# Mutating a minibinder against a Caballeronia Fis family regulator

The target was a Fis family transcriptional regulator from Caballeronia, possibly a single domain of it. The site was mostly helical, with hydrophobic patches beside charged and polar side chains. Nothing was measured experimentally: all structures and binding effects are computational predictions.

Target sequence: MAHVVLFTLFLTEAGHGLLDAAYLRKVEGELAGVLKHGEATGEWGFPSSLIEPLTIIVNEHDRQLHEVRLAEIAAATRRLDQRRAIAMRLADAERTATS

Starting binder, 94 residues: MSLKEKIKKFMKDYIEEERKYVEENKSPEDDDDILLIIVVKQLVMSAYVRAILLFSKNSNPKKFKEVIEIAEEVFESFMKELDKLEEEVKKRAQ

Predicted starting complex, target first:
């Protein structure tokens, strides 16, 4: 889920979005909170308050896929892959520091 | 049909319809098999999100977890096939 929101955000920052970047960042933060809560408590529920925002974002995501040049889509995909690689290295560093 | 079969059918149908649209409407400058594979990977991610929204609406935590696990299994299967295809296309370009 967070991947779709981040991808949409990257194309929006590149000038291809109809939604505010601040709105997209807010929804990403809410999704991260749901995942952390579920991992911490074992209580998994999909907040009904996220249904409409995620529907709006996935529709925008697919609109971007229909209308944006494929080369720019590929550039956003590479940017997302790089961000995930950095996040994995930071997570590994934290595990080593807390040993 | 089982819940797993319903989710898989939904995701497959959505990805195929969206792939056809993208392929038919892409710019001639974007006529590249690698670019299309990258876009289809994003469509798989979109289908994953849509399946969760559709099949876990108003569900309890146990049902929600089941829907996510099924959708992730289907997602990984599609991504594995796309990764294999991408590597095959790259080898031919060498």
């Amino acid at each position: 889920m967070a991947h779709v929101v981040l991808f949409t955000l990257f194309l929006t920052e590149a000038g291809h979005g109809l939604l505010d970047a601040a709105y997209l960042r807010k929804v990403e933060g809410e999704l991260a909170g749901v995942l952390k809560h579920g991992e911490a408590t074992g209580e998994w529920g999909f907040p009904s308050s996220l249904i409409e925002p995620l529907t709006i974002i996935v529709n925008e995501h697919d609109r971007q896929l229909h209308e944006v040049r494929l080369a720019e889509i590929a550039a956003a995909t590479r940017r997302l892959d790089q961000r995930r690689a950095i996040a994995m290295r930071l997570a590994d560093a934290e595990r080593t520091a807390t040993s | 049909m089982s819940l797993k079969e319903k989710i898989k059918k939904f995701m497959k149908d959505y990805i195929e319809e969206e792939r056809k649209y993208v392929e038919e409407n892409k710019s001639p400058e974007d006529d590249d098999d690698i670019l299309l594979i990258i876009v289809v990977k994003q469509l798989v991610m979109s289908a994953y999100v849509r399946a969760i929204l559709l099949f876990s609406k108003n569900s309890n935590p146990k049902k929600f977890k089941e829907v996510i696990e099924i959708a992730e299994e289907v997602f990984e299967s599609f991504m594995k096939e796309l990764d294999k295809l991408e590597e095959e296309v790259k080898k031919r370009a060498q």

The binder's second helix supplied most of the starting interface, running from target A74 and T77, past L65 and D62, to V58 and M1. Its first helix met target D62 and H66, the following loop met R69 and L70, and its third helix reached the W44–F46 loop. Each step mutated the current lead, initially this design. Mutations always refer to the binder.

## Step 1: I38Y+S46T+F64Y

Following I38Y+S46T+F64Y, predicted binding was reduced. Binder Y38 extended to target R78, but T46 hydrogen-bonded to target H61 instead of D62. Binder Y64 kept target F46 while losing W44 and G45. Either loss could have contributed, and the starting design remained the lead.

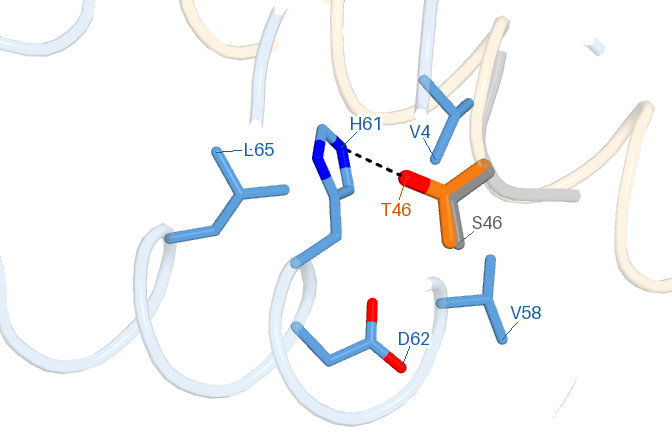
S46T near target V58, H61 and D62, with the old side chain gray, the new one orange and target residues blue. Here and below, any dashes link polar atoms that lie close in one sampled model; the text counts only contacts that most of the models share.

## Step 2: F64W

The predicted effect of F64W on binding, judged against the current lead, was neutral. The larger ring on the third helix retained target F46 but left W44 and G45, suggesting that those two contacts were dispensable here. The mutation was not kept.

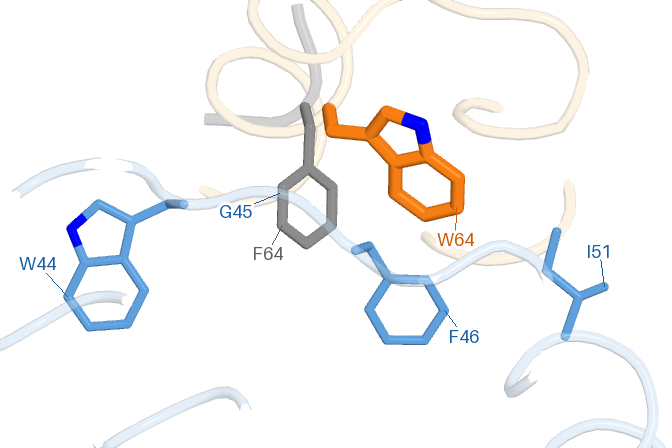
F64W beside target W44, G45 and F46.

## Step 3: L36F+I38A+R50K

Of the current lead and the L36F+I38A+R50K variant, the lead was the better predicted binder. Position 36 had no persistent contact either way, and binder A38 still met target A74 and T77. Binder K50 preserved the salt bridge to target D62 but lost arginine's hydrogen bonds to N59 and the V58 backbone. Lysine cannot span as many partners as a guanidinium group, a plausible but unisolated cause.

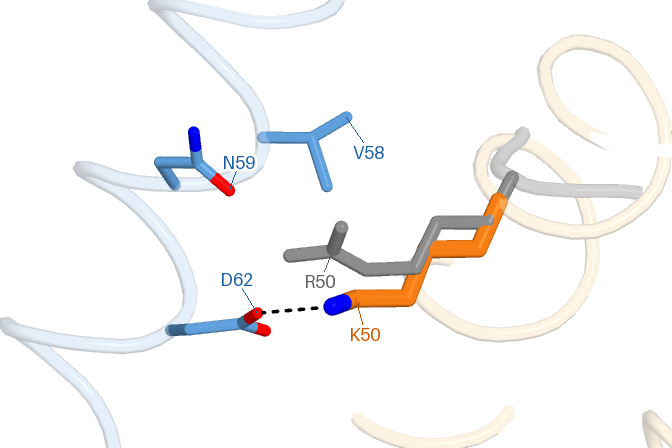
R50K with target V58, N59 and D62.

## Step 4: V22F

V22F was computed to be neutral for binding. On the first helix, valine had only grazed target L65, H66 and L70, whereas phenylalanine rested against L65 and H66. Binder D30 meanwhile lost its hydrogen bond to the target L70 backbone, perhaps offsetting the gain. The lead was unchanged.

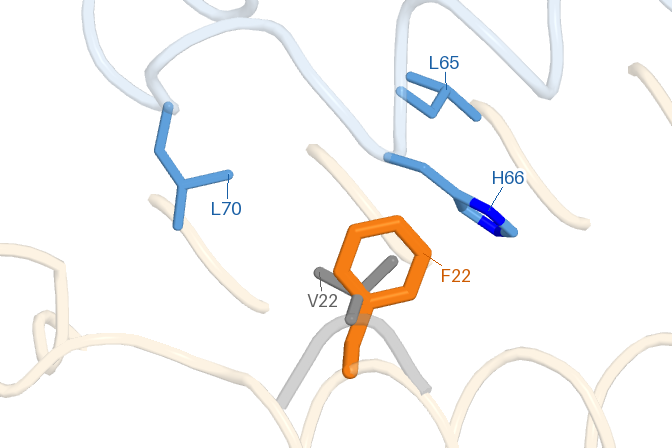
V22F near target L65, H66 and L70.

## Step 5: K26M+E29D+S46V

With K26M+E29D+S46V, predicted affinity fell far below that of the current lead. The complex could not be modelled reliably, so the new contacts were unknown. In the lead, binder K26 lay against target L70, E29 paired with R69, and S46 hydrogen-bonded to D62. Aspartate has less reach than glutamate and valine has no hydroxyl, so two polar links may have been at risk.

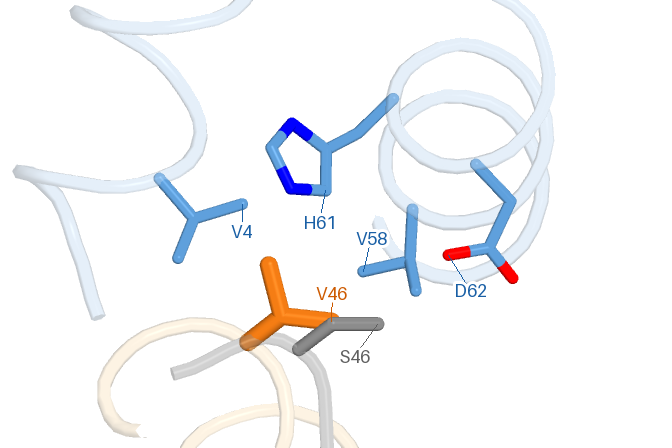
S46V with target V4, V58, H61 and D62.

## Step 6: L36A+S46L+V49A

Per the model, L36A+S46L+V49A probably impaired recognition of the target. Binder L46 touched target V4, V58, H61, D62 and L65, but gave up the hydrogen bond to D62. Binder A49 no longer reached target V58, and A36 stayed off the interface. Covering a carboxylate with hydrocarbon may have cost more than the extra packing returned.

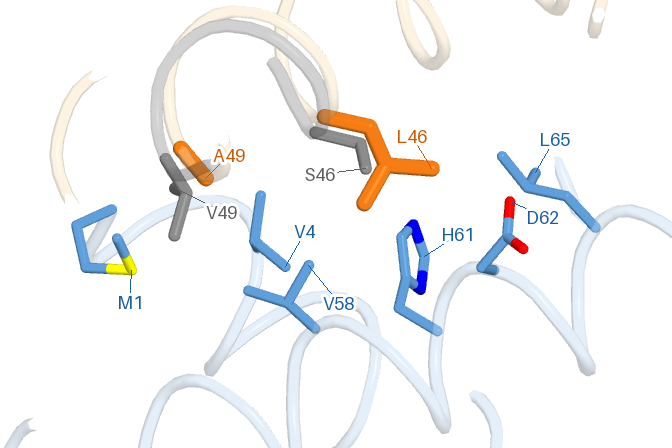
S46L+V49A among target M1, V4, V58, H61 and D62.

## Step 7: V39L+Y48E+K57A

Following V39L+Y48E+K57A, predicted binding was enhanced, and the variant became the current lead. On the second helix, binder L39 lay against target L65 and L70, where valine had met L70 and I73. Binder E48 only brushed target M1, as tyrosine had, and A57 came lightly against I51. A longer aliphatic side chain plausibly suited the leucine patch, although the three mutations were not separated.

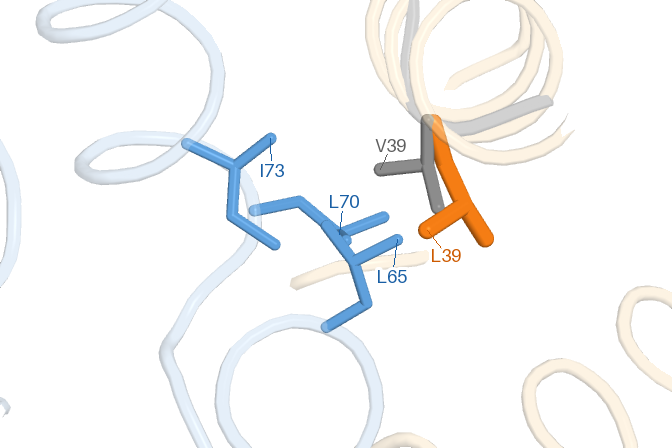
V39L with target L65, L70 and I73.

## Step 8: Y14F+V49L+I68M

The predicted effect of Y14F+V49L+I68M on binding was an improvement, and all three were carried forward. Binder L49 added target L54 to its contacts with M1, V4 and V58, while M68 reached M1 as well as W44. Binder F14 gave up tyrosine's hydrogen bond to target D62. Fuller hydrophobic packing around target M1 may have outweighed that loss.

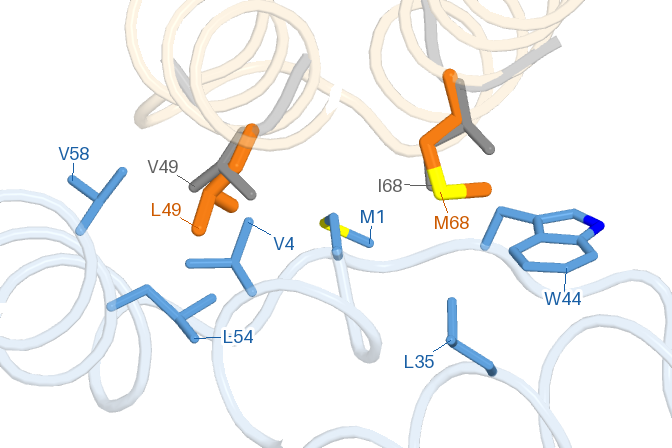
V49L+I68M near target M1, V4, W44, L54 and V58.

## Step 9: L35P+Q42E+M79L

Between the current lead and L35P+Q42E+M79L, the prediction favored the lead. Binder E42 hydrogen-bonded to target H3 and H61, where glutamine had bonded to H61 and T77. Binder P35 still touched target L70, and position 79 stayed out of contact. Binder D30 lost its salt bridge to target R69. Proline may have disturbed the nearby loop, or a charge may have been unwelcome beside target F7 and L65.

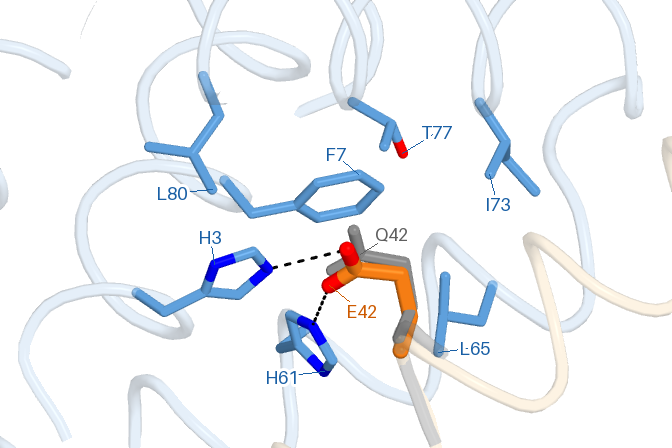
Q42E with target H3, F7, H61, L65 and T77.

## Step 10: E18K+S46K+R50K

E18K+S46K+R50K was computed to be strongly destabilizing for binding. Binder K46 formed a salt bridge with target D62, but K50 lost the whole arginine network with V58, N59 and D62. Binder K18 also lost the hydrogen bond to target H66. Positive charge near D62 was apparently no substitute for well-placed hydrogen bonds.

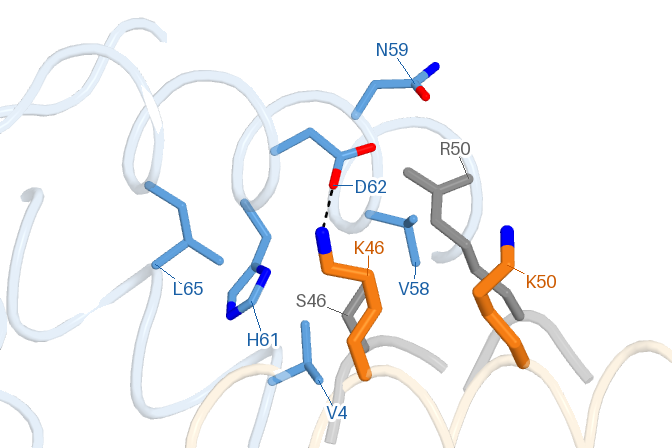
S46K+R50K around target V58, N59, H61 and D62.

## Step 11: F14Y+I38Q+L49M

Predicted affinity diminished with F14Y+I38Q+L49M. Binder Y14 regained its hydrogen bond to target D62, and M49 kept leucine's partners. Binder Q38, however, left target A74 and scarcely reached T77, so weaker packing there was a possible cause. Binder R50 also lost its bond to the target V58 backbone.

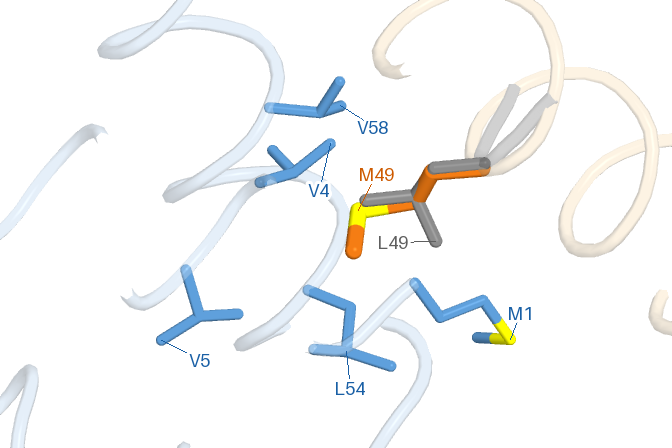
L49M with target M1, V4, L54 and V58.

## Step 12: F75W

Per the model, F75W probably left recognition of the target intact. Both rings on the third helix made only glancing contact with target H3, so the added bulk seemed to find little use. The lead stayed as it was.

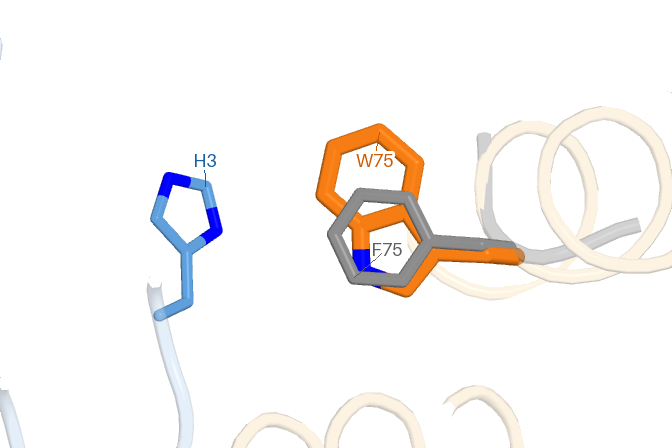
F75W near target H3.

## Step 13: E29Q+L35A+S46T

Following E29Q+L35A+S46T, predicted binding was greatly reduced. Uncharged binder Q29 lost the salt bridge to target R69. Binder A35 still met target L70, but D30 lost its bond to that residue's backbone. As in step 1, binder T46 turned from target D62 to H61. Weakening two separate polar anchors could account for the size of the drop.

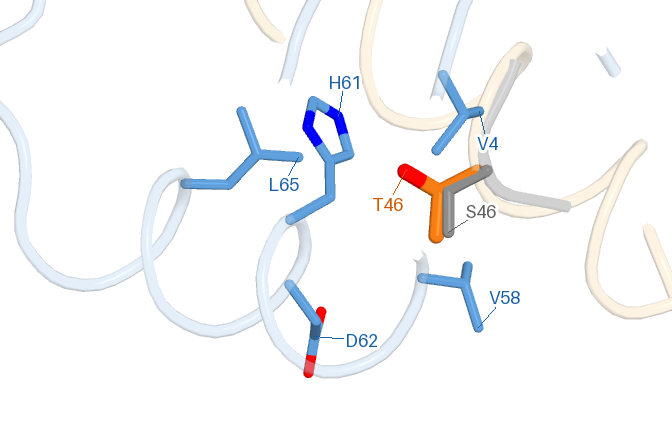
S46T with target V58, H61, D62 and L65.

## Step 14: F14Y+Y21D+I38R

The computed effect of F14Y+Y21D+I38R on binding was neutral, and none was kept. Binder R38 retained target A74 and T77, hydrogen-bonded to T77 and formed a salt bridge with D81, but sat near the like-charged R78. Binder Y14 bonded to target D62, while D21 lost most of tyrosine's contact with H66. Gains and losses may have cancelled.

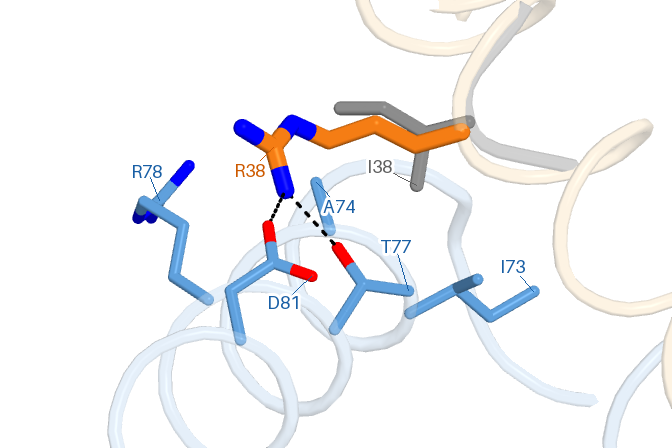
I38R with target A74, T77, R78 and D81.

## Step 15: E18L+D30E+L53F

Of the current lead and E18L+D30E+L53F, the lead was by far the better predicted binder. No dependable binding geometry emerged, leaving the cause open. In the lead, binder E18 bonded to target H66, D30 engaged R69 and the L70 backbone, and L53 lay against L54. The mutations removed a polar group, lengthened an anchor and added bulk, respectively.

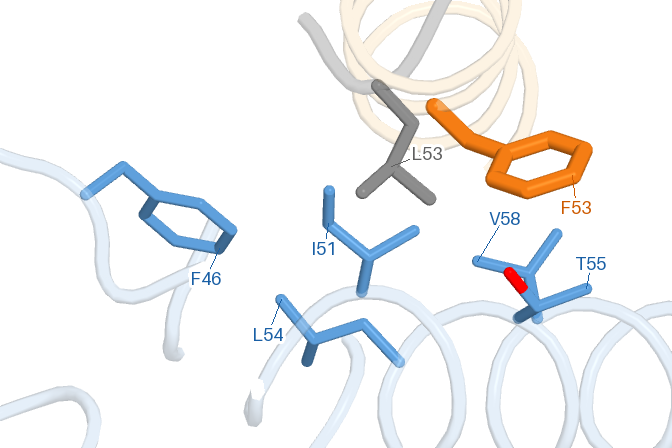
L53F near target F46, I51, L54 and T55.

## Step 16: Q42E+L43R+L49V

Q42E+L43R+L49V was predicted to destabilize binding severely. Binder R43 largely withdrew from target L65, and V49 fell short of L54. Binder E42 bonded to target H3 instead of H61 and T77, while the first helix lost its hold on H66. Two new charges beside the hydrophobic target L65 were a likely liability.

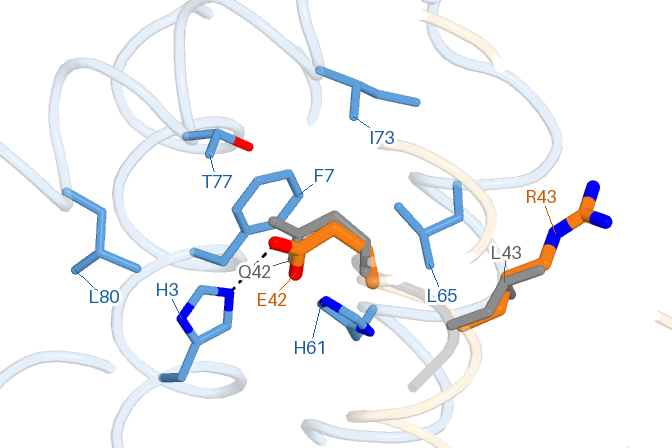
Q42E+L43R with target H3, F7, H61, L65 and T77.

## Step 17: F14M

With F14M, predicted affinity diminished relative to the current lead. Phenylalanine had only skimmed target D62, and methionine made no lasting contact. Hydrogen bonds from binder D30, Q42 and R50 disappeared too, so the ring may have mattered indirectly, by supporting the binder's helices.

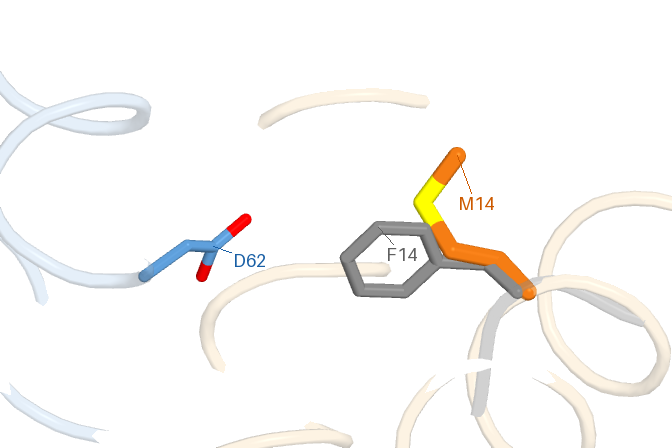
F14M near target D62.

## Step 18: L36F

Per the model, L36F probably enhanced recognition of the target, and it entered the current lead. The contacts did not explain this: leucine had rested against target L70, phenylalanine hardly reached it, and several contacts elsewhere were lost. The result suggested that its companions caused the decline in step 3, though the background had since changed.

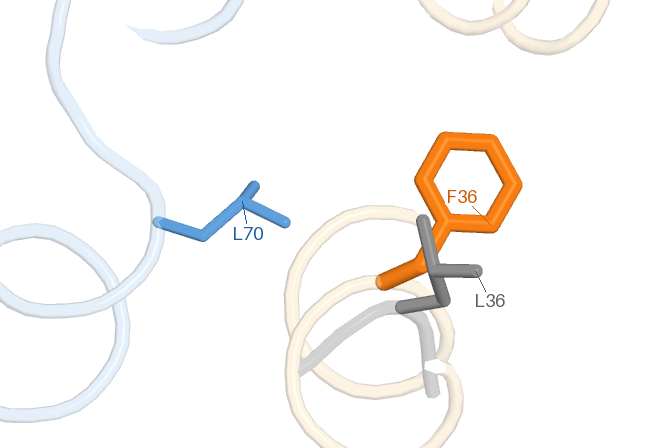
L36F near target L70.

## Step 19: I38L+M45Y+P61S

Following I38L+M45Y+P61S, predicted binding was enhanced, and all three were kept. Binder L38 added target I73 to A74 and T77. Binder Y45 lay against target H3, where methionine had met L80, and Q42 moved its hydrogen bond from T77 to H3. On the third helix, proline had only rested on target W44 and G45, whereas S61 hydrogen-bonded to the G42 and W44 backbone. Serine offers donors that proline lacks, though no mutation was tested alone.

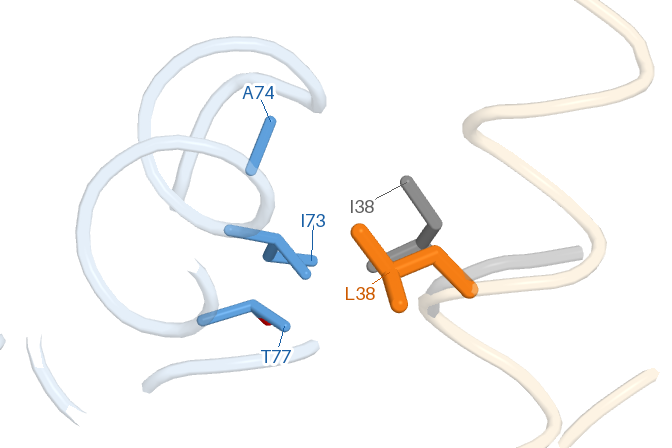
I38L with target I73, A74 and T77.

## The final design

The step 19 variant was the best overall, with a confidently modelled interface and far better predicted binding than the start. It carried Y14F+L36F+I38L+V39L+M45Y+Y48E+V49L+K57A+P61S+I68M.

Final sequence: MSLKEKIKKFMKDFIEEERKYVEENKSPEDDDDILFILLVKQLVYSAELRAILLFSANSNSKKFKEVMEIAEEVFESFMKELDKLEEEVKKRAQ

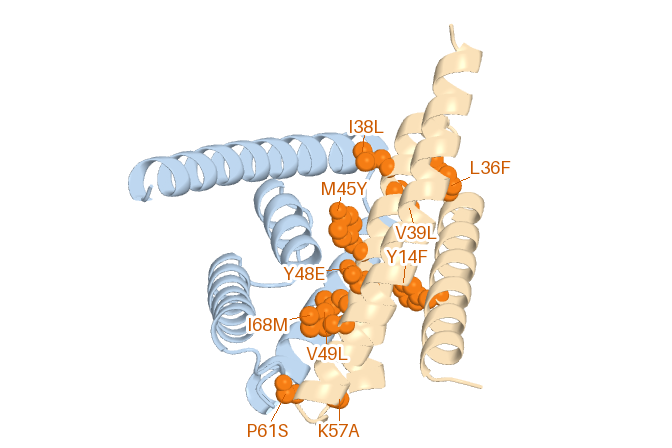
The whole final complex, with the target pale blue, the binder pale orange and side chains that differ from the start as orange spheres.

## What the target wants from a binder

The predictions favor aliphatic side chains along the second helix: leucine at binder 38, 39 and 43 for the target surface from L65 to T77, and at 49 and 53 for the patch spanning M1, V4, L54 and V58. Binder Q42 and Y45 meet target H3. At the target's G42–F46 loop, the favored arrangement is serine at binder 61, an aromatic ring at 64 and methionine at 68. Phenylalanine is favored at binder 14 and 36 despite little direct contact.

The predicted polar anchors are binder S46 and R50 at target D62, E18 at H66, and E29 and D30 at R69. Every variant that altered one fared worse, though always with other mutations present. With that caveat, the predictions favor avoiding larger residues at binder 46, lysine at 50, changes to the loop's acids, and charges at 42 and 43.